# Editing a nanobody against a bacterial cold-shock domain protein

A lone tryptophan, set in a β-strand, was the most distinctive residue of the site on this target, a bacterial cold-shock domain (CSD)-containing protein.

Target sequence: MSRHQGKVRWFNEIKGYGFIEDQNGGDVFVHASQIIIHGYKKLSQGETVYFDLKEGAKGPVAFNVDQIPENSALVENILFQSTQSSIA

Starting nanobody (VHH): QVQLVESGGGVVQPGRSLRLSCAASGSIFNIIATGWYRQAPGKQRELVASINLGINLINYADSVKGRFTISRDNSKNTMYLQMNSLKPEDTAVYYCYADAPPSPDDYGSPPYTYWGQGTQVTVSS

Predicted starting complex, target first:
């Protein structure tokens, strides 16, 4: 389960979209509807994000964009930290 | 230079329909998003409908969902807003817009927004 990592180029809260610079280069479109809710459906310039990359009609698109690294997810707390799960 | 030109506004009775058109007078390369805003007197300009071309996602303001439909005819470089079941609250100047990179291949910077001059829609009995 391989996720892309990138940094937010810019994001317009009112229009609900922006672009992420993928760690391997290139600009990836992101829409607010794809931001996983841990807070608000907005991204800040320079913020590190994690996402699934898909090819869209007009170029690469970010899906399931997470502002929080998976290894710090709520799941670890629910599993009582005795579970030695890898990032997955 | 690119210009966006709206047409189709007018005065109609509540419950009637209007169709707005937005034509580009030239080419706007690499359009990222396009759609409609409106502004009523004394109010802030608000988003009505948008098409996010990266994923072909259409969004509507809650106040117009189910009544308004945005569409685009790529072959004619024209965008439309079908406005059904019009209400007095829909009275406003309607502006079409297009977002594009400030220069070719510059997706790292916030886009430049091209605006039309606006078309008046008045819904009154």
């Amino acid at each position: 389960m391989s996720r892309h990592q990138g940094k937010v180029r810019w994001f317009n809260e009112i229009k609900g979209y922006g672009f992420i610079e993928d760690q391997n280069g290139g600009d990836v479109f992101v829409h607010a509807s794809q931001i996983i809710i841990h807070g608000y459906k907005k991204l800040s310039q320079g913020e590190t994000v994690y996402f699934d990359l898909k090819e869209g009609a007009k170029g690469p698109v970010a899906f399931n964009v997470d502002q929080i690294p998976e290894n710090s997810a709520l799941v670890e707390n629910i599993l009582f930290q005795s579970t030695q799960s890898s990032i997955a | 230079q690119v210009q966006l030109v709206e047409s189709g506004g007018g005065v109609v009775q509540p419950g009637r329909s209007l169709r707005l058109s937005c034509a580009a007078s030239g080419s706007i390369f690499n359009i990222i998003a396009t759609g409609w805003y409106r502004q009523a007197p004394g109010k802030q300009r608000e988003l009505v409908a948008s098409i996010n071309l990266g994923i072909n996602l259409i969004n509507y303001a809650d106040s117009v969902k189910g009544r308004f439909t945005i569409s685009r005819d790529n072959s004619k470089n024209t965008m439309y807003l079908q406005m059904n079941s019009l209400k007095p609250e829909d009275t406003a100047v309607y502006y079409c817009y297009a977002d594009a990179p400030p220069s070719p291949d510059d997706y790292g910077s916030p886009p430049y927004t091209y605006w039309g001059q606006g078309t008046q829609v008045t819904v009154s009995s």

All structures and the effects of all edits were inferred from computational predictions, not measured. Residues are numbered sequentially along each chain, without an antibody numbering scheme. Each mutant was made from, and compared with, the best design so far, called the incumbent. The first incumbent was the starting nanobody, which had no reliable placement on the target.

## p.Leu53Arg/p.Pro110Ala

The mutant p.Leu53Arg/p.Pro110Ala was predicted to bind worse than the starting nanobody. It added a positive charge to CDR2 and removed a rigid proline from CDR3. Neither design had a dependable pose, so contacts could not explain the difference, and the edits were dropped.

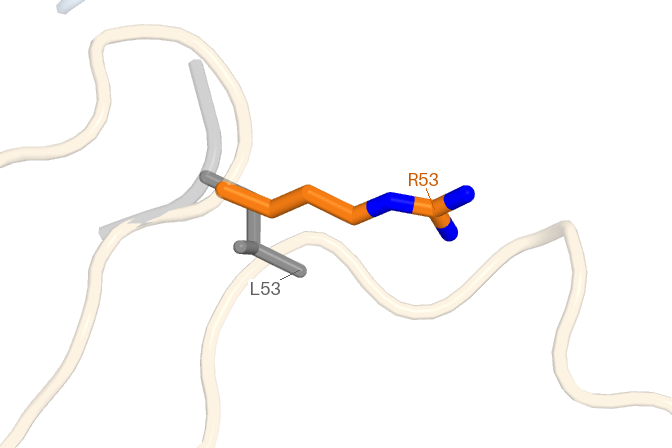
Overlay of p.Leu53Arg, with the old side chain gray and the new one orange; target residues, blue in close-ups, are too distant to be drawn here. Only one of the repeated predictions is pictured each time, with dashes for its possible hydrogen bonds; the description keeps to bonds found in a majority of the models.

## p.Asn52Thr/p.Thr113Asp

With p.Asn52Thr/p.Thr113Asp, predicted binding was essentially unchanged. Exchanging small polar residues in CDR2 and adding an acid to CDR3 left the pose unresolved. The starting nanobody remained the incumbent.

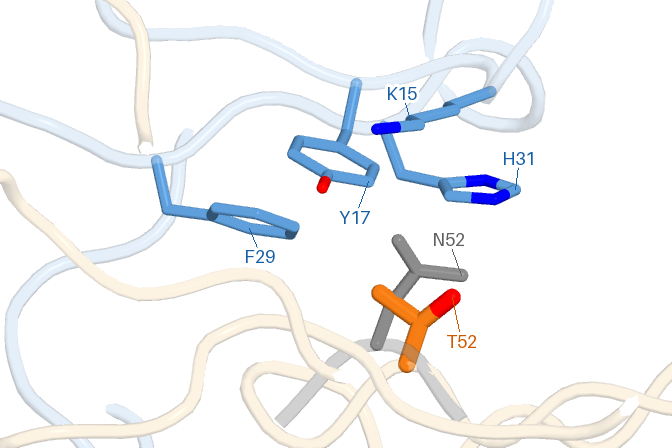
Close-up of p.Asn52Thr with target Lys15, Tyr17, Phe29 and His31.

## p.Asn52Phe/p.Leu57Lys

The edits p.Asn52Phe/p.Leu57Lys improved the modelled interface, and both were carried forward. A credible pose emerged, in which Phe52 of CDR2 lay against target Tyr17, Phe29 and His31, while binder Lys57 also leaned on His31. A phenyl ring plausibly suited this aromatic patch by offering a broad nonpolar face that asparagine lacked, although the share of each edit was not separated.

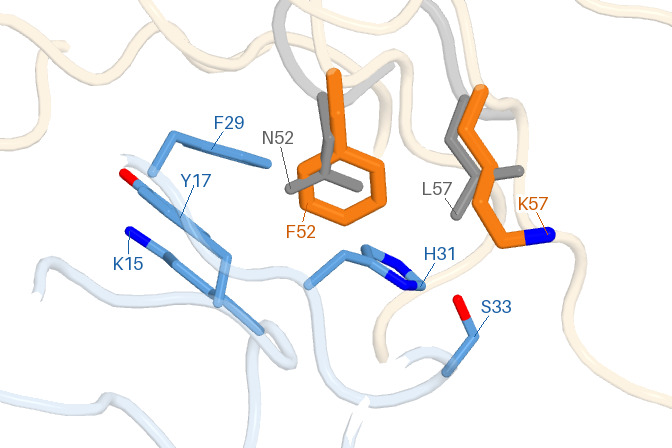
Close-up of p.Asn52Phe/p.Leu57Lys with target Tyr17, Phe29 and His31.

## p.Phe52Gln/p.Tyr107Leu

The pair p.Phe52Gln/p.Tyr107Leu was predicted to impair binding severely and was discarded. In the incumbent, Phe52 covered the aromatic patch, while Tyr107 of CDR3 rested against target Phe19 and Asp27 and hydrogen-bonded through its backbone to target Trp10. The mutant could not be placed reliably, perhaps because both loops had lost a contacting ring.

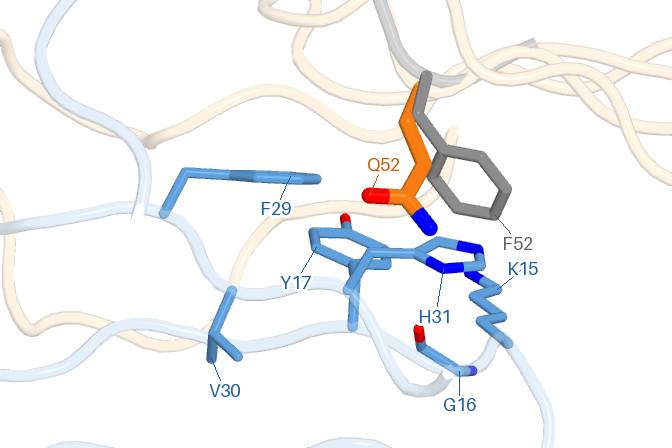
Overlay of p.Phe52Gln with target Tyr17, Phe29 and His31.

## p.Phe52Thr/p.Lys57Leu

Under p.Phe52Thr/p.Lys57Leu the modelled interface deteriorated, so the incumbent stood. This mutant amounted to the starting nanobody with threonine at position 52, and it likewise lacked a settled pose. Threonine was probably too small to span target Tyr17, Phe29 and His31, though losing the contact of binder Lys57 with His31 may also have mattered.

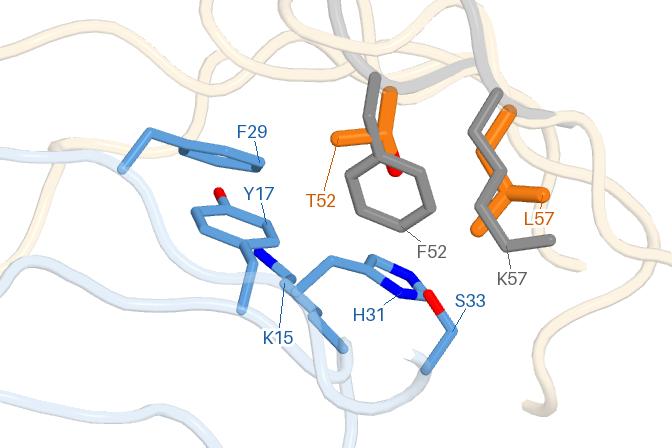
Close-up of p.Phe52Thr/p.Lys57Leu with target Tyr17, Phe29 and His31.

## p.Phe52Asp/p.Gly54Ser/p.Thr113Ile

The mutant p.Phe52Asp/p.Gly54Ser/p.Thr113Ile was predicted to bind far more weakly and was not kept. Binder Gly54 had shared a backbone hydrogen bond with target Ala57, and Thr113 of CDR3 had hydrogen-bonded to target Lys15. No trustworthy pose remained. A carboxylate facing the aromatic patch and the loss of the threonine hydroxyl were both plausible causes.

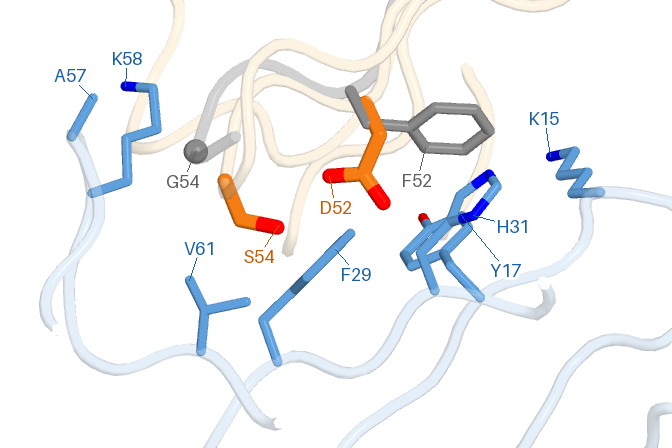
Overlay of p.Phe52Asp/p.Gly54Ser with target Tyr17, Phe29, His31 and Ala57.

## p.Phe29Trp/p.Asp99His

Introducing p.Phe29Trp/p.Asp99His was predicted to destabilize the complex greatly. The binder's own Phe29, in CDR1, had made a backbone hydrogen bond to target Lys58. Asp99, in CDR3, had formed a salt bridge with target Lys15 and a hydrogen bond to target Tyr17. Histidine could not supply that negative charge, which may explain why the pose became uncertain, although the bulkier tryptophan could have contributed. Neither edit was retained.

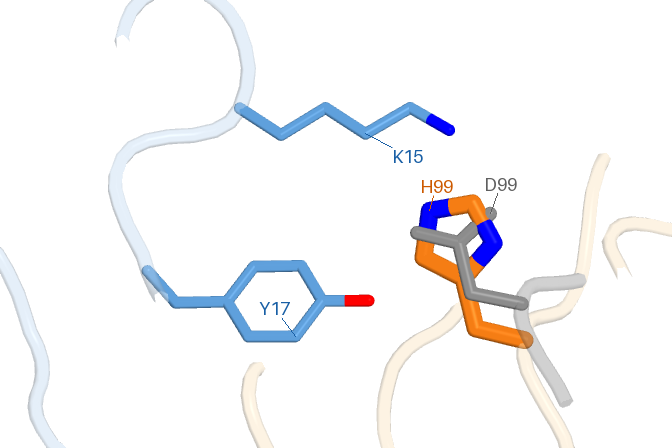
Overlay of p.Asp99His with target Lys15 and Tyr17.

## p.Phe29Leu/p.Leu53Phe/p.Asp99Arg

With p.Phe29Leu/p.Leu53Phe/p.Asp99Arg, predicted binding was much worse, and the incumbent stayed. Binder Phe29 and Leu53 had both engaged target Lys58, through a backbone hydrogen bond and packing respectively. Arginine at position 99 put a positive charge where aspartate had paired with target Lys15. Repulsion was a reasonable suspicion, but the mutant gave no reliable structure in which to check it.

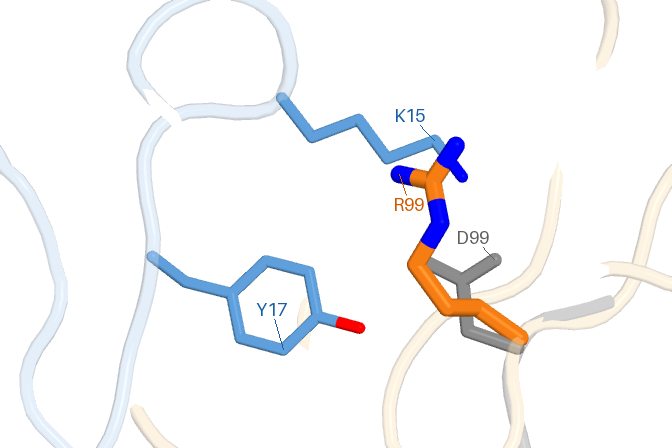
Overlay of p.Asp99Arg with target Lys15 and Tyr17.

## p.Ile32Glu/p.Gly108Tyr

The edits p.Ile32Glu/p.Gly108Tyr made the modelled interface deteriorate sharply and were set aside. Ile32 of CDR1 had sat against target Tyr17 and Phe19, while Gly108 of CDR3 only grazed target Arg9, Trp10 and Asp27. The pose was no longer well defined. Burying a charge against the rings may have been costly, or the loop may have had no room for tyrosine.

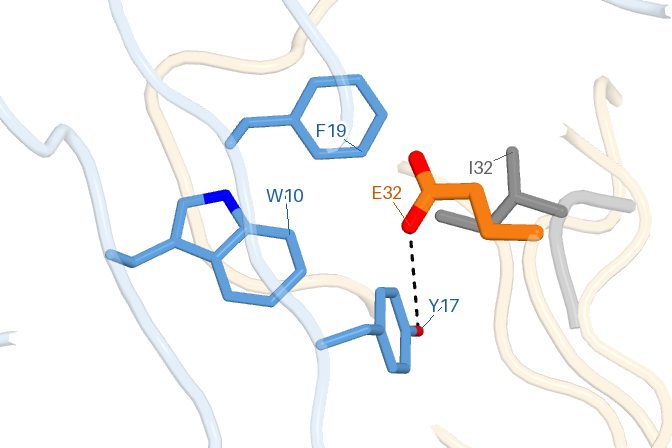
Close-up of p.Ile32Glu with target Trp10, Tyr17 and Phe19.

## p.Asn59Ser/p.Pro110Asp

The mutant p.Asn59Ser/p.Pro110Asp was predicted to bind far worse and was dropped. Asn59 of CDR2 had hydrogen-bonded to target His31, and Pro110 of CDR3 had lain against target Trp10. Serine may have been too short to keep the bond, and aspartate offered little nonpolar surface to the indole ring. With the placement now unclear, neither explanation could be singled out.

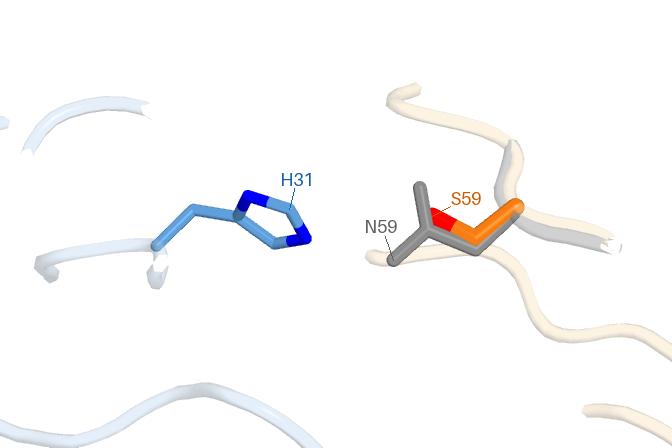
Overlay of p.Asn59Ser with target His31.

## p.Leu53Asn/p.Gly108Trp/p.Pro111Ile

Combining p.Leu53Asn/p.Gly108Trp/p.Pro111Ile was predicted to impair binding heavily, leaving the incumbent in place. Binder Leu53 had contacted target Lys58, while Pro111 pressed on target Trp10 and Gly108 brushed it. The mutant had no convincing pose. Replacing a glycine and a proline could have reshaped CDR3 beside Trp10, and a large ring at position 108 had again accompanied a steep decline.

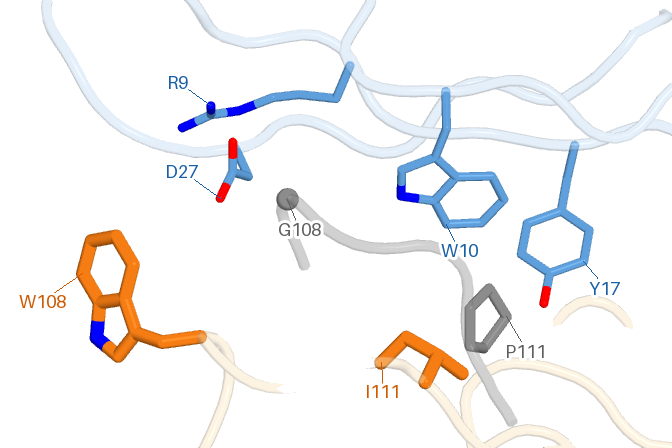
Overlay of p.Gly108Trp/p.Pro111Ile with target Arg9, Trp10, Tyr17 and Asp27.

## p.Asn59Ser/p.Tyr97Arg

For p.Asn59Ser/p.Tyr97Arg, the prediction was much weaker binding, and neither edit survived. Binder Asn59, the hydrogen-bond partner of target His31, was shortened again, and Tyr97 of CDR3, previously just within reach of target Lys15, became a cation. The pose was uncertain. Two poor results with Ser59 cast suspicion on that edit, but arginine near a lysine offered another explanation.

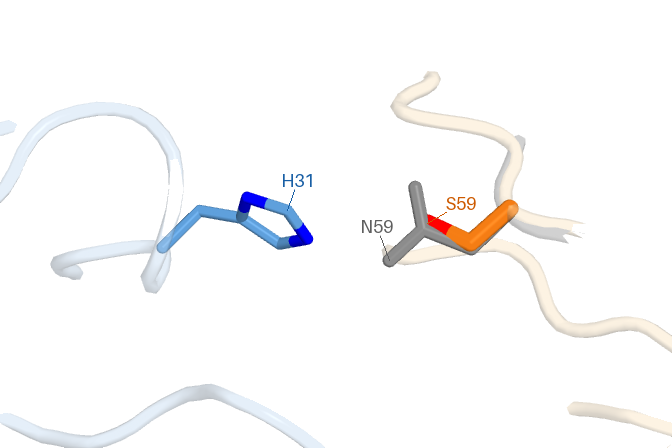
Overlay of p.Asn59Ser beside target His31.

## p.Phe52Ser/p.Leu53Tyr/p.Gly54Ser

The CDR2 edits p.Phe52Ser/p.Leu53Tyr/p.Gly54Ser were predicted to destabilize the complex severely and were rejected. In the incumbent, this stretch ran from the target's aromatic patch to its Ala57 and Lys58 loop. The mutant could not be positioned with confidence, consistent with earlier losses of the Phe52 ring, though the neighbouring edits may have added to the cost.

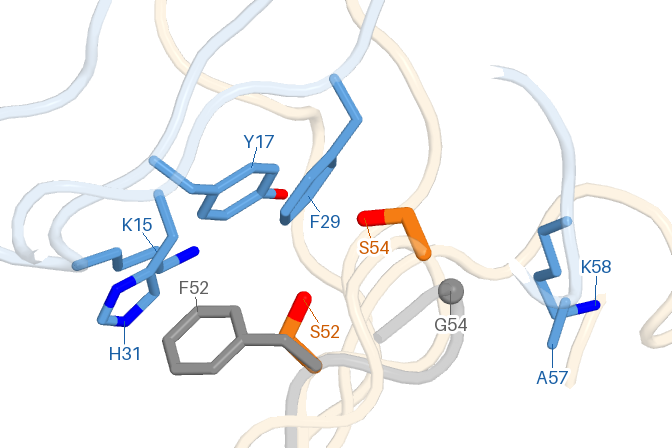
Overlay of p.Phe52Ser/p.Gly54Ser with target Tyr17, Phe29, His31, Ala57 and Lys58.

## p.Phe52Tyr/p.Gly54Arg

With p.Phe52Tyr/p.Gly54Arg, the modelled interface deteriorated drastically, and the incumbent was kept. Tyrosine preserved the ring that had met target Tyr17, Phe29 and His31, yet no dependable pose was found. Its hydroxyl may have fitted poorly, or a long cation may have been unwelcome where binder Gly54 had bonded to target Ala57.

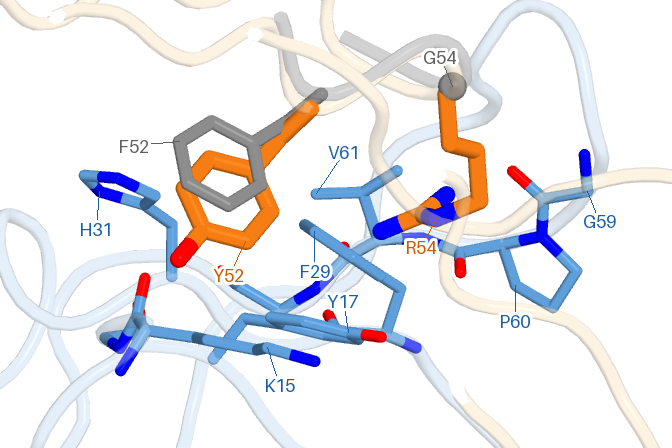
Overlay of p.Phe52Tyr/p.Gly54Arg with target Tyr17, Phe29, His31 and Val61.

## p.Gly54Tyr/p.Pro110Glu

The mutant p.Gly54Tyr/p.Pro110Glu was predicted to bind far more tightly and became the incumbent. Tyr54 in CDR2 kept the backbone hydrogen bond with target Ala57 and added packing against target Phe19, Phe29, Lys58, Gly59 and Val61. Its ring appeared to fill space that glycine had left empty between the target's strands and loop.

In CDR3, Glu110 stayed against target Trp10, as proline had, and gained a hydrogen bond to target Asn12. Its extra methylene may have given it a reach that aspartate lacked. The broad new packing suggested Tyr54 as the larger contributor, but neither edit was tested alone.

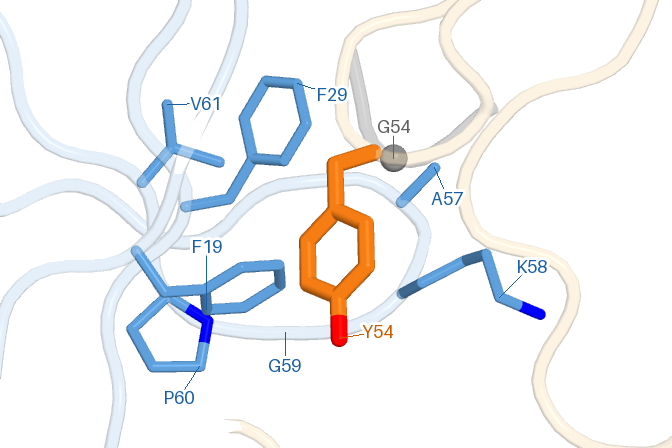
Close-up of p.Gly54Tyr with target Phe19, Phe29, Ala57, Lys58, Gly59 and Val61.

## p.Tyr54Ala/p.Ile55Leu/p.Tyr107Arg

The edits p.Tyr54Ala/p.Ile55Leu/p.Tyr107Arg were predicted to impair binding greatly and were not adopted. Here the pose remained interpretable. Binder Ala54 kept the backbone bond to target Ala57 but packed only against target Phe29. At binder position 55, leucine retained target Phe29 and Val61 while trading His31 for Phe63.

Binder Arg107 still met target Phe19 and bonded to the backbone of Asp27, but lost tyrosine's packing on Asp27 and its backbone bond to Trp10. Although any of the edits could have contributed, the shrunken footprint at position 54 supported the value of a ring there.

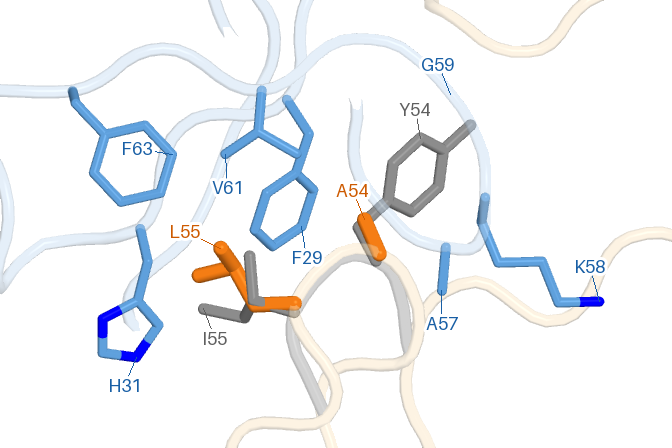
Close-up of p.Tyr54Ala/p.Ile55Leu with target Phe29, His31, Ala57, Val61 and Phe63.

## p.Ile32Asn/p.Ala33Val/p.Tyr112Glu

Introducing p.Ile32Asn/p.Ala33Val/p.Tyr112Glu was predicted to stabilize the complex, and all three edits were carried forward. In CDR1, Ile32 had touched target Tyr17, Phe19 and Phe29, whereas Asn32 kept only Tyr17 and added a hydrogen bond to it. Binder Val33 met the same tyrosine with a larger nonpolar side chain than alanine's. A neutral amide beside a small hydrophobe plausibly suited both the hydroxyl and the ring of Tyr17.

Position 112 in CDR3 had no persistent target contact before or after, yet contacts elsewhere in that loop shifted. Binder Asp106 gained a salt bridge with target Arg9 while approaching the like-charged target Asp27. The backbone bond to target Trp10 passed from binder Tyr107 to Gly108, and Glu110 lost its bond to target Asn12. The gain could therefore have come from either loop.

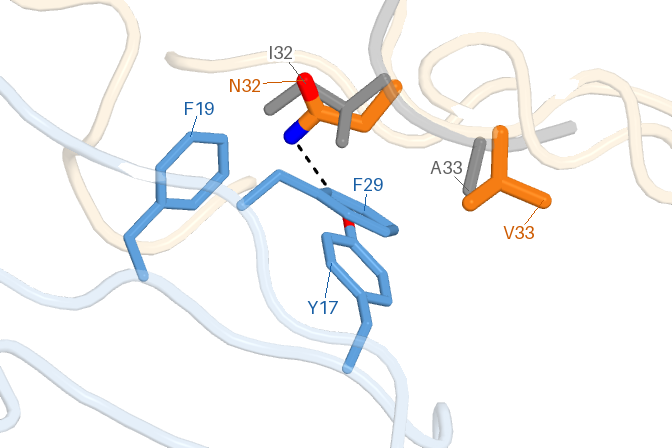
Close-up of p.Ile32Asn/p.Ala33Val with target Tyr17, Phe19 and Phe29.

## p.Phe52Arg/p.Pro111Met

The pair p.Phe52Arg/p.Pro111Met gave a mutant predicted to bind much worse, so the incumbent remained. Binder Phe52 had been lying against target Tyr17 and His31, and Pro111 against target Trp10. With both rings replaced by flexible chains, the pose became unreliable, suggesting that the rest of the interface could not make up for the combined loss.

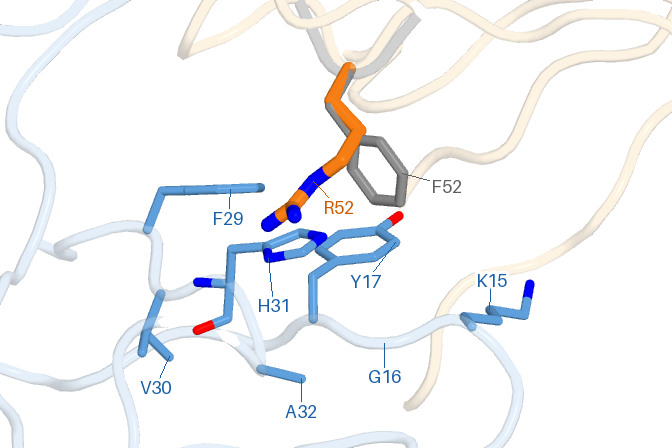
Overlay of p.Phe52Arg with target Lys15, Tyr17, Phe29 and His31.

## p.Leu53Ala/p.Asn56Lys

With p.Leu53Ala/p.Asn56Lys, the nanobody was predicted to bind more weakly, and the edits were dropped. Leu53 of CDR2 had rested on target Lys58, whereas alanine only skimmed Ala57 and Lys58. Binder Asn56 had lightly touched target Ala57, and lysine found no lasting partner. Reduced packing on the target loop was a likely cause, possibly compounded by the added positive charge.

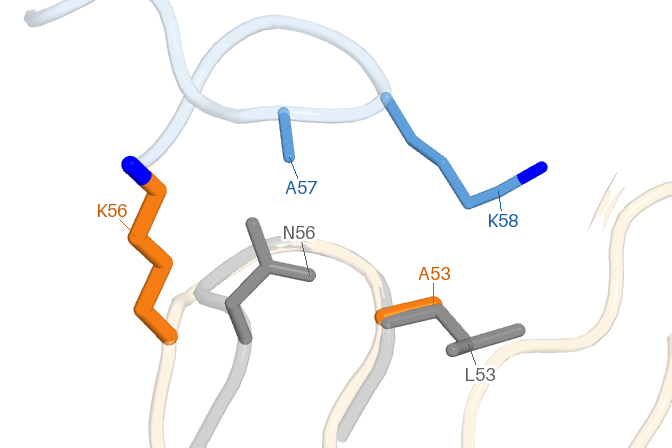
Close-up of p.Leu53Ala/p.Asn56Lys with target Ala57 and Lys58.

## The resulting design and the target's preferences

The best design overall carried p.Ile32Asn/p.Ala33Val/p.Asn52Phe/p.Gly54Tyr/p.Leu57Lys/p.Pro110Glu/p.Tyr112Glu. It was predicted to bind far better than the starting nanobody, with a confidently modelled interface.

Final sequence: QVQLVESGGGVVQPGRSLRLSCAASGSIFNINVTGWYRQAPGKQRELVASIFLYINKINYADSVKGRFTISRDNSKNTMYLQMNSLKPEDTAVYYCYADAPPSPDDYGSEPETYWGQGTQVTVSS

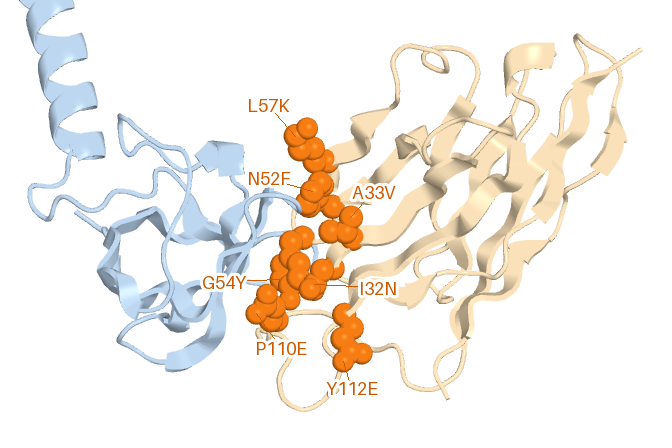
The whole final complex, with the target pale blue, the binder pale orange and side chains that differ from the start as orange spheres.

The predictions favored a CDR2 that covered the target's aromatic surface with rings and nonpolar side chains. Binder Phe52 lay on target Tyr17 and His31, Tyr54 reached from target Phe19 and Phe29 to the Ala57 loop, and Ile55, Lys57 and Leu53 added packing around them. In CDR1, they favored a neutral polar residue at position 32 and a small hydrophobe at 33, both facing target Tyr17. In CDR3, they favored acids at 99 and 106 opposite target Lys15 and Arg9, a hydroxyl at 113 for Lys15, tyrosine at 107 on target Phe19, and the stretch from Gly108 to Pro111 fitted against target Trp10.

Because every mutant combined edits, the warnings for individual positions remained inferences. The predictions disfavored designs that replaced binder Phe52, even with tyrosine, or removed the acid at 99. They also went against those that put a large ring at 108, shortened Asn59, replaced Leu53 or Pro111, or cut Tyr54 back to alanine.